A minibinder for a Bacillaceae HAD family hydrolase, edit by edit

The starting design is a helical minibinder of 63 residues that sits against the C-terminal region of its target, a HAD family hydrolase from Bacillaceae.

Target sequence: MRLKTILFDFDGTIADTLPASFAAFKYVFKKYDDKEMSDEEIVRLFGPIEDELLRKHLKNKNKLEQAIEDYYDHYEKGHDGEFEGLENIQQMLDQFKEMDLNLGIVTGKSRRALTFSLEALGIYDYFDVTIAGDDVKNPKPDKEGVEKCMKLLQNKASEVLFVGDSESDMAAGASAGVPIVAAQWFSTVQTSDFKTMPDFLFTSIPEFCQFVEENRMTKREKKVL

Starting binder: MSFEEAFGQFLIKAGKKYPPKELKKKLNEMADRFDGITDEQRERLFEALVKGKSLEEIAEILK

The predicted pose of the binder on its target:
Amino acid sequence: MRLKTILFDFDGTIADTLPASFAAFKYVFKKYDDKEMSDEEIVRLFGPIEDELLRKHLKNKNKLEQAIEDYYDHYEKGHDGEFEGLENIQQMLDQFKEMDLNLGIVTGKSRRALTFSLEALGIYDYFDVTIAGDDVKNPKPDKEGVEKCMKLLQNKASEVLFVGDSESDMAAGASAGVPIVAAQWFSTVQTSDFKTMPDFLFTSIPEFCQFVEENRMTKREKKVL
Amino acid sequence: MSFEEAFGQFLIKAGKKYPPKELKKKLNEMADRFDGITDEQRERLFEALVKGKSLEEIAEILK
């Protein structure tokens, strides 16, 4: 491969932040609608950013703006603990920057939540481009976010890996014509059977790093070194 | 793990999942995401996948 850029989903790929999102949604639906939401019920509402999800589905319209602020407050408090694999993620990002790779994020998460999480985890400065849910008209599984990154970084599709943990990631990358990596390296992984066939799958961050190091250059490029 | 071994695993999964008519389309879609997979390699891959060839044999075609 002639790899120049790696794009990542955020939740379940760069950070194990789905539990923080679930906890925040559960709190808000219980507090404002007196409804006990399951993780499965929340996932069925996914697509829009967190603000729009609440605007659409919270019954208590009179308290909507307060509920949105409570969501983000709880989401932010969900960062007070340790994150599974954060050291391995930081080492991966360090190694990819040492390889002169561009790094990007394509997420359905709001810009507000993404910015907070990147800063809280100390990984904000690694990313050359970030596309949040608010930055697109058509969220994943649509290709728009992936294509925006490629245009901003001036990459052709074969120079990019898109790394995600969900079917919507596989579909977005496939639709953009980009090589797709299924990342299954957190214990909270949601799926192992994809409708859209990935090109690669890794259960270990170090194994993915080694794969990138060994395969990012063509045989011709390696001979010049 | 080499590119050929890593990609070959998913080509084999596709060969098991799709009947030959659909497999040729899926193989081309997957191969189109990479530079340098030739039409000759794609035809050899299709034949090898239909015959149920090993990962080692699939990876050799990709080299």

The binder's first helix lays F3, A6, F7 and F10 along a largely hydrophobic surface formed by the target's stretch from M197 to L201, together with its M1 and F211. From the second helix and the following loop, binder M30 touches target M197, R33 forms a salt bridge with target D199, and F34 lies over target P179 and F200. At the edges, binder D35 pairs with target K156 and S158, while the backbone of the binder's own M1 hydrogen-bonds to target E214 and N215.

All structures and outcomes here are computed rather than measured, with each effect drawn from a comparison of predicted interfaces. Every mutant is made from the running best and judged against it, and all edits are to the binder.

1. What does A14L, in the first helix, do to the starting design? It is predicted to diminish binding sharply. The alanine only grazes target M197, and leucine might seem a natural partner for that flexible, nonpolar side chain. Yet the mutant cannot be placed on the target with confidence. One inference is that the position has too little room for leucine, though there are no reliable new contacts to confirm this.

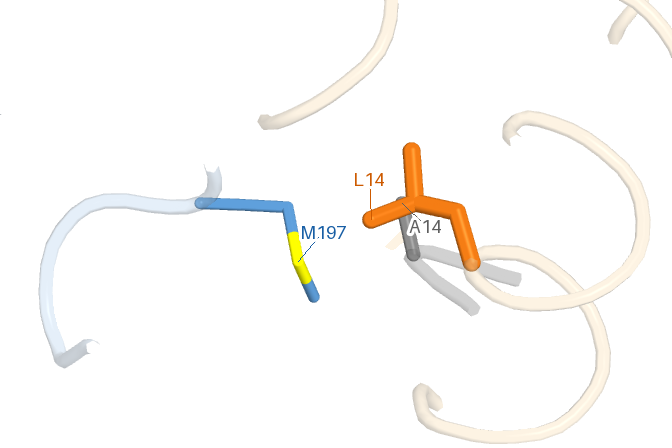
A14L is shown beside target M197, with the old side chain in gray, the new one in orange and the target's residues in blue. The close-ups each come from a single predicted structure, whose polar contacts are dashed; the description keeps to bonds found in a majority of the models.

2. How does F34I, in the loop after the second helix, compare? It ranks worse than the starting design. The phenylalanine ring reaches target M1, P179, D199 and F200, whereas isoleucine keeps only P179 and F200. Elsewhere, binder D35 loses its salt bridge to target K156, binder F3 leaves target M1, and the backbone hydrogen bond to target E214 disappears. Both side chains are hydrophobic, so the ring's breadth and reach are probably what suit this spot.

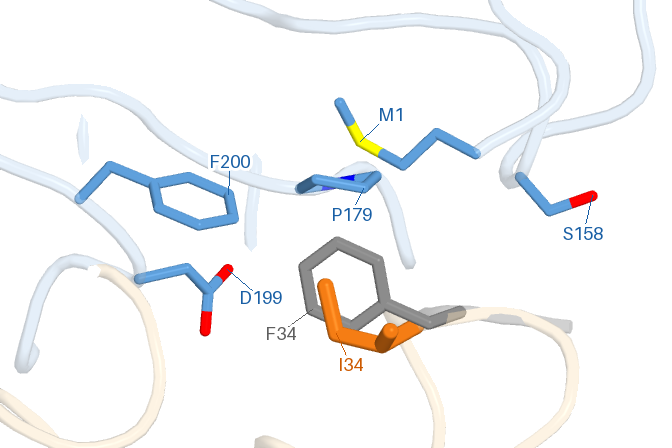
F34I is shown with target M1, S158, P179, D199 and F200.

3. What happens when M1I/A6G/R33L changes the N-terminus and the first two helices together? The mutant scores far below the starting design, and its placement is too uncertain to read. Glycine removes the methyl group that meets target F200 and F211, and it tends to loosen a helix. Leucine cannot reproduce arginine's salt bridge to target D199, and isoleucine alters the residue whose backbone binds target E214 and N215. This mutant cannot tell us how the loss divides among them.

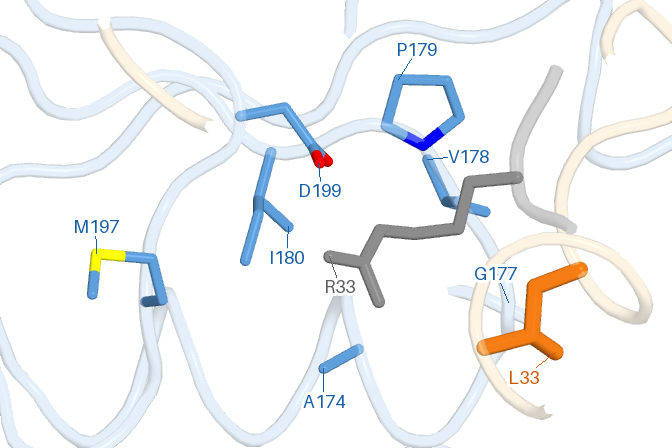
R33L is laid onto the earlier design's pose, near target G177, V178, P179 and D199.

4. And what of M1I by itself? It too ranks far worse, with no dependable model of the complex. This edit is therefore enough for a large loss, and the previous mutant says little about A6G or R33L. The methionine's hydrogen bonds to target E214 and N215 use backbone atoms that isoleucine also has, so those contacts do not explain the result. Possibly a side chain that branches right beside the backbone disturbs how the terminus lies.

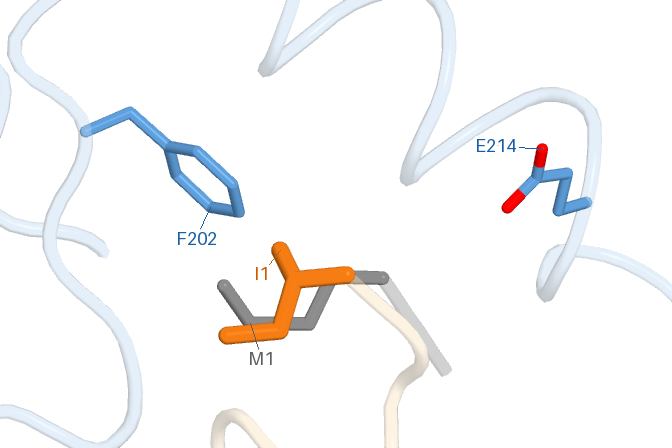
M1I is laid onto the earlier design's pose, with target F202 and E214.

5. Where does A31V, in the second helix, leave the design? It is predicted to boost binding, and the mutant becomes the running best. Neither alanine nor valine makes lasting contact with the target here. The differences appear elsewhere: binder F7 now leans against target F200, while binder M1 gives up its hydrogen bond to target E214. The larger valine may adjust how the binder's helices fit together, which would make the benefit an indirect one.

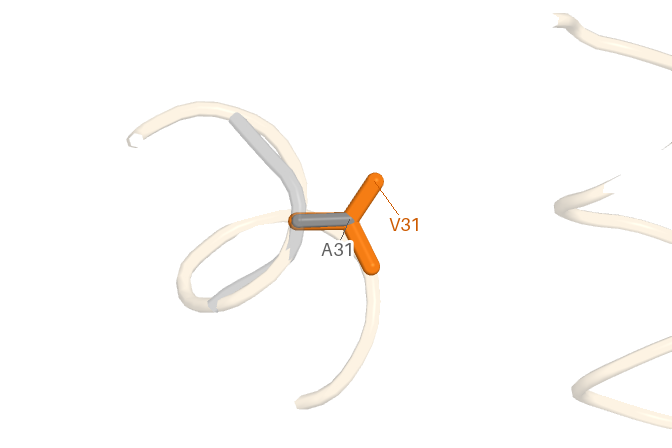
A31V is shown with no target residue close enough to be drawn.

6. With A31V carried forward, how does A14P/K17L/F34N fare? It scores far below the running best and finds no convincing position on the target. Proline lacks the amide hydrogen that a helix needs, and leucine removes the charge from a lysine that skims target F194, K195 and M197. Asparagine puts a small polar group where the ring covered target P179 and F200. Each is a plausible liability, but none is isolated.

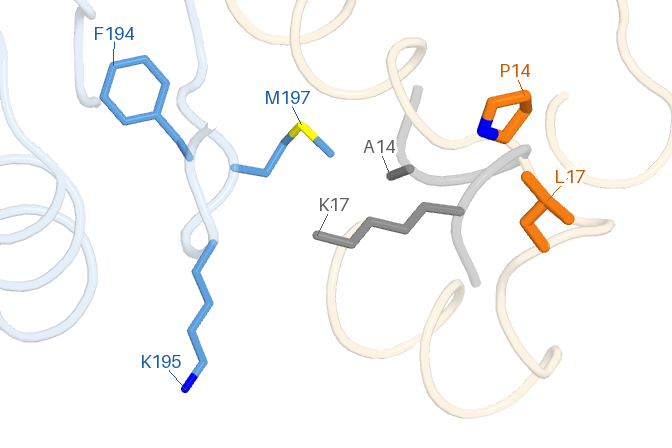
K17L and A14P are laid onto the earlier design's pose, beside target F194, K195 and M197.

7. What does A14L do now that the binder carries V31? Once more it is predicted to diminish binding greatly. Alanine's light touch on target M197 again gives way to a complex that cannot be modelled with confidence. Seeing this in both backgrounds strengthens the inference that position 14 needs a small side chain.

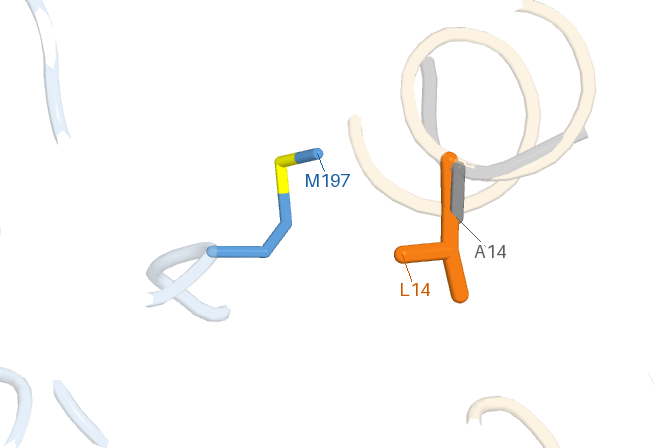
A14L is laid onto the earlier design's pose, next to target M197.

8. How does F7D/A14L/K17R, all within the first helix, rank? It ranks far worse than the running best, and no trustworthy arrangement emerges. Binder F7 rests against target D199 and F200, so aspartate would remove an aromatic contact and bring a negative charge near another. Arginine preserves the charge at position 17. Since A14L causes a large loss unaided, we cannot tell what either companion adds.

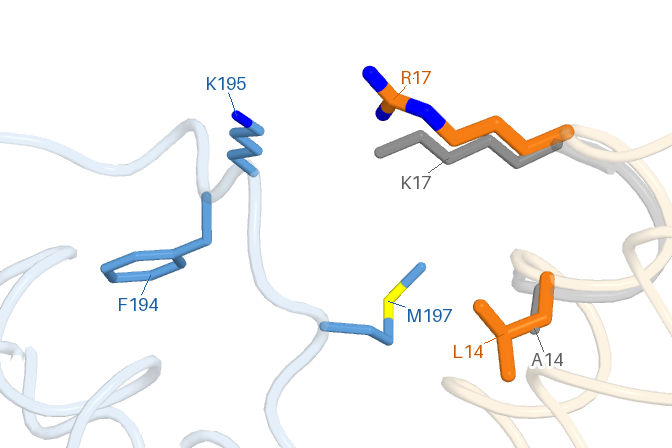
K17R and A14L are laid onto the earlier design's pose, with target F194, K195 and M197.

9. What comes of F10Q/K21E/R44K, with an edit in each of the first three helices? The mutant scores far above the running best and takes its place. Glutamine at position 10 keeps the ring's contacts with target P198, D199 and F200 but lets go of M197 and L201. Meanwhile, binder A14 settles against target M197, K17 gains a salt bridge to target D193, and the binder's M1 regains its hydrogen bond to target E214. A slimmer, polar side chain may let the helix sit closer along this partly charged loop. Positions 21 and 44 stay clear of the target before and after, which makes F10Q the tempting explanation, but the gain belongs to the set, and all three edits are carried forward.

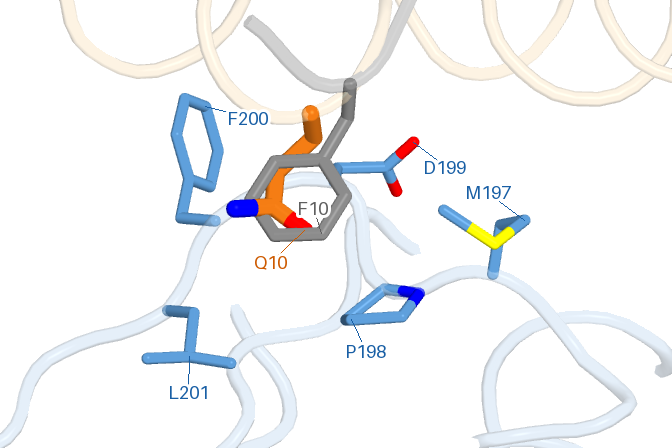
F10Q is shown against target M197, P198, D199, F200 and L201.

10. What is the effect of A6P/Q10L/R33E, in the first two helices? It is predicted to diminish binding heavily, leaving the binder's position unresolved. In the running best, R33 stretches across target A174, G177, V178, P179 and I180 and pairs with D199, so glutamate would turn an attraction into a likely repulsion. Proline may distort the helix where it faces target F200 and F211, and leucine removes the polar tip at position 10. Any or all of these could matter.

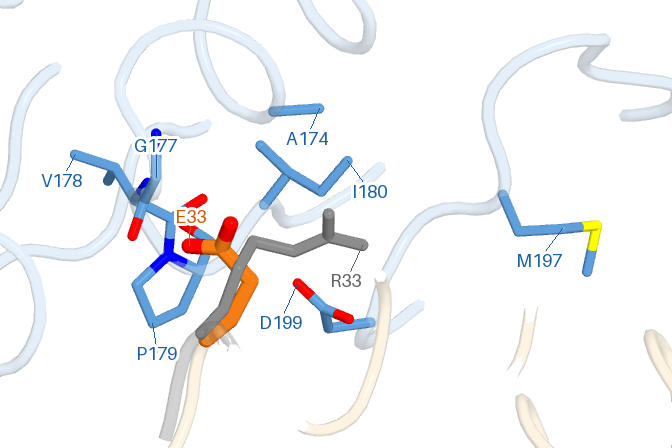
R33E is laid onto the earlier design's pose, among target A174, G177, V178, P179, I180 and D199.

11. How does the single edit A6L, in the first helix, score? It scores far below the running best. Leucine retains alanine's contacts with target F200 and F211 and also reaches F202. However, binder M1 loses its backbone hydrogen bonds to target E214 and N215, and binder F3 no longer rests against N215. The added bulk seems to prop the start of the helix away from the target, so a new hydrophobic contact comes at the expense of the surrounding fit.

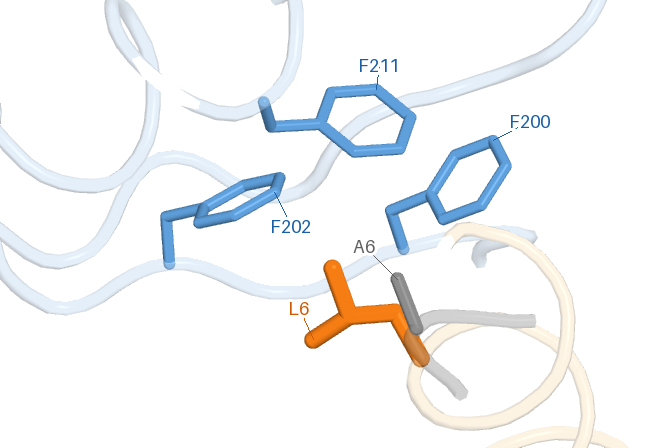
A6L is shown with target F200, F202 and F211.

12. Does K26R, in the second helix, change the ranking? The mutant ranks about level with the running best and is not carried forward. Lysine and arginine both just brush target K195, and binder Y18 loses its nonpolar contact with target M197 at no evident cost. Exchanging one long, positive side chain for another appears to matter little at this rim.

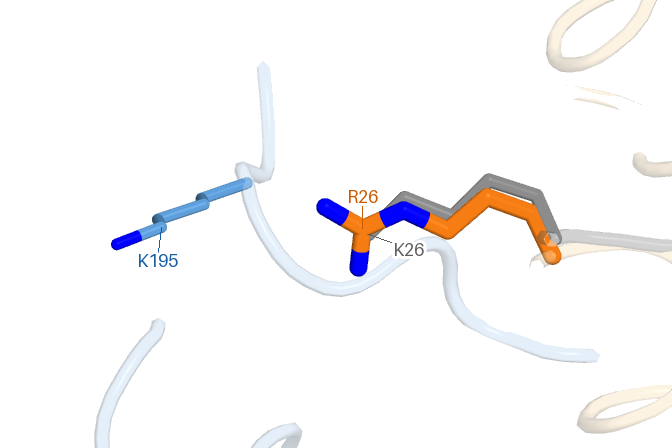
K26R is shown beside target K195.

13. What about S2T/M30F/A59K, spread from the N-terminus to the fourth helix? It ranks far worse than the running best. Threonine, like serine, only skims target F211 and N215, now adding E214. Phenylalanine touches target M197 as methionine did, and position 59 stays off the interface. Binder K17 loses its salt bridge to target D193, perhaps because the rigid ring at position 30 shifts the fit nearby. These modest changes do not clearly explain so large a drop or single out an edit.

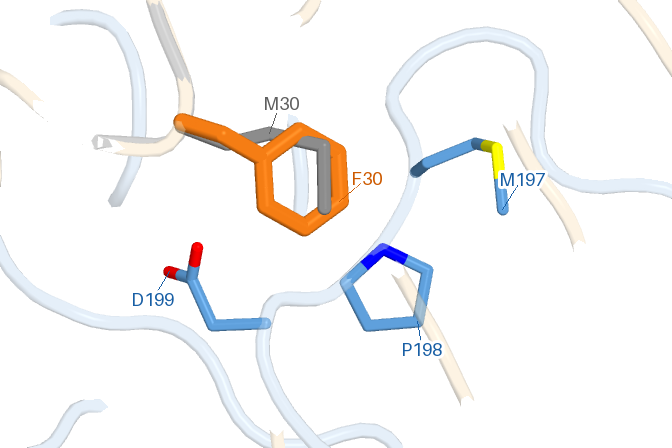
M30F is shown with target M197, P198 and D199.

14. How does Y18R/R33H/D35Y, in the second helix and the loops on either side, turn out? It is predicted to diminish binding severely, and the model offers no reliable docking. Arginine replaces a tyrosine that hydrogen-bonds to the backbone of target K195 and lies against M197. Histidine is shorter than R33 and mostly uncharged, making it a poor partner for target D199. Tyrosine at position 35 cannot keep aspartate's salt bridge to target K156 and may disturb the hydrogen bond to S158. Their separate costs remain unknown.

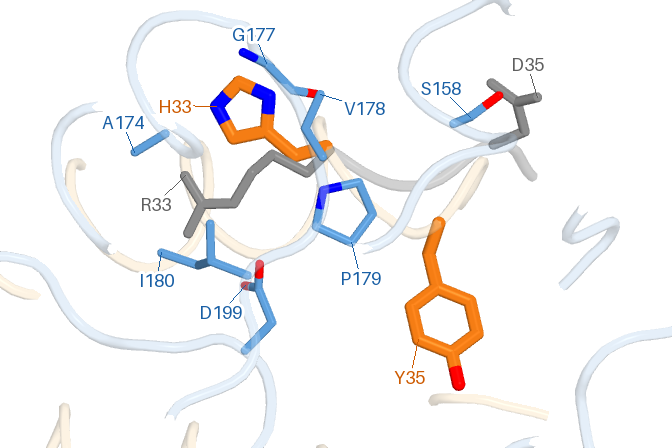
R33H and D35Y are laid onto the earlier design's pose, near target S158, G177, V178, P179 and D199.

15. What does Y18I, in the loop after the first helix, do alone? It scores far below the running best. Isoleucine has no hydroxyl to offer the backbone of target K195, and it scarcely reaches M197. Across the interface, binder D35 also loses its salt bridge to target K156. Because the K26R mutant gives up the contact between Y18 and M197 without penalty, tyrosine's hydrogen bond is the likelier reason it suits this position.

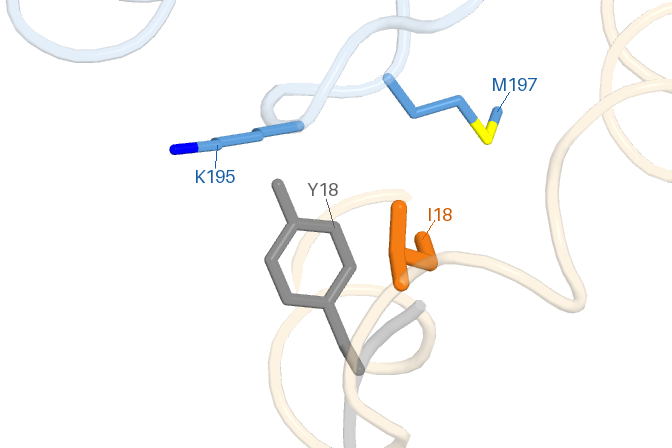
Y18I is shown with the old binder laid onto the new pose, beside target K195 and M197.

16. And how does K17R compare when made alone? It scores about the same as the running best, which stays in place. Arginine keeps lysine's hydrogen bond to the backbone of target F194 but drops the salt bridge to D193. That bridge therefore looks dispensable here, and its loss alone is unlikely to account for the fall of S2T/M30F/A59K.

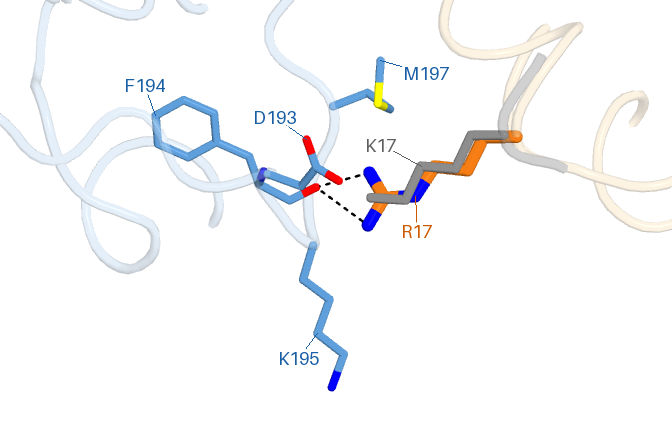
K17R is shown with target D193, F194, K195 and M197.

17. What follows from M1K at the binder's N-terminus? Predicted binding is essentially unchanged, and the edit is not kept. Lysine maintains the backbone hydrogen bond to target N215, though the bond to E214 goes and binder F3 no longer leans on N215. Lysine and methionine differ in charge, but both are long and unbranched. Set beside M1I, this suggests that shape matters more than hydrophobicity at this position.

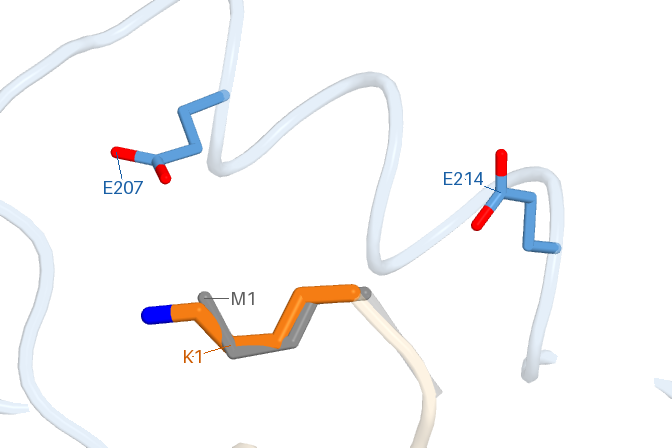
M1K is shown with target E207 and E214.

The overall best is the ninth mutant, which carries F10Q/K21E/A31V/R44K relative to the start. It ranks far better than the starting design and has a confidently predicted interface.

Final binder: MSFEEAFGQQLIKAGKKYPPEELKKKLNEMVDRFDGITDEQREKLFEALVKGKSLEEIAEILK

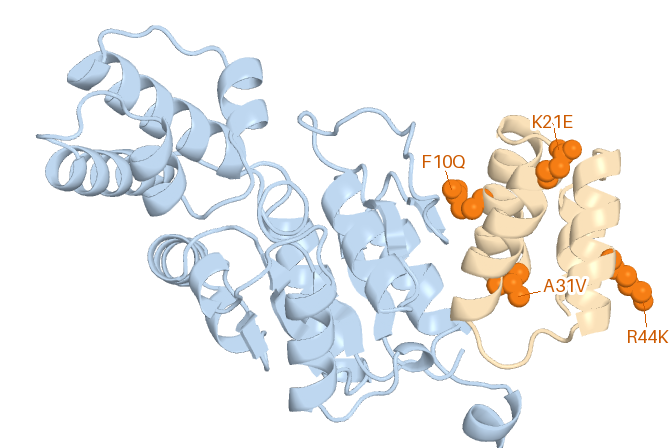
The whole final complex is shown with the target in pale blue, the binder in pale orange and the side chains that differ from the start as orange spheres.

So what does this target want from a binder? The predictions favor a first helix that lies close against the target's M197 to F200 stretch and F211, with small alanines at binder positions 6 and 14. They favor phenylalanine at 34, over target M1, P179, D199 and F200, and tyrosine at 18, reaching the backbone of target K195. Binder F3 and F7 also cover target F200, and M30 meets M197, though none is tested alone. Glutamine at 10 is favored in company with E21 and K44, and valine at 31 helps from outside the interface.

On the polar side, the best design pairs binder R33 with target D199 and binder D35 with target K156 and S158. Both are sensible to keep, although they change only in combined mutants. Positions 17 and 26 accept lysine or arginine, and position 1 accepts methionine or lysine, with its backbone bound to target N215. The predictions advise against leucine at 6 or 14 and isoleucine at 1, 18 or 34, and more tentatively against proline in the first helix or a negative charge facing target D199.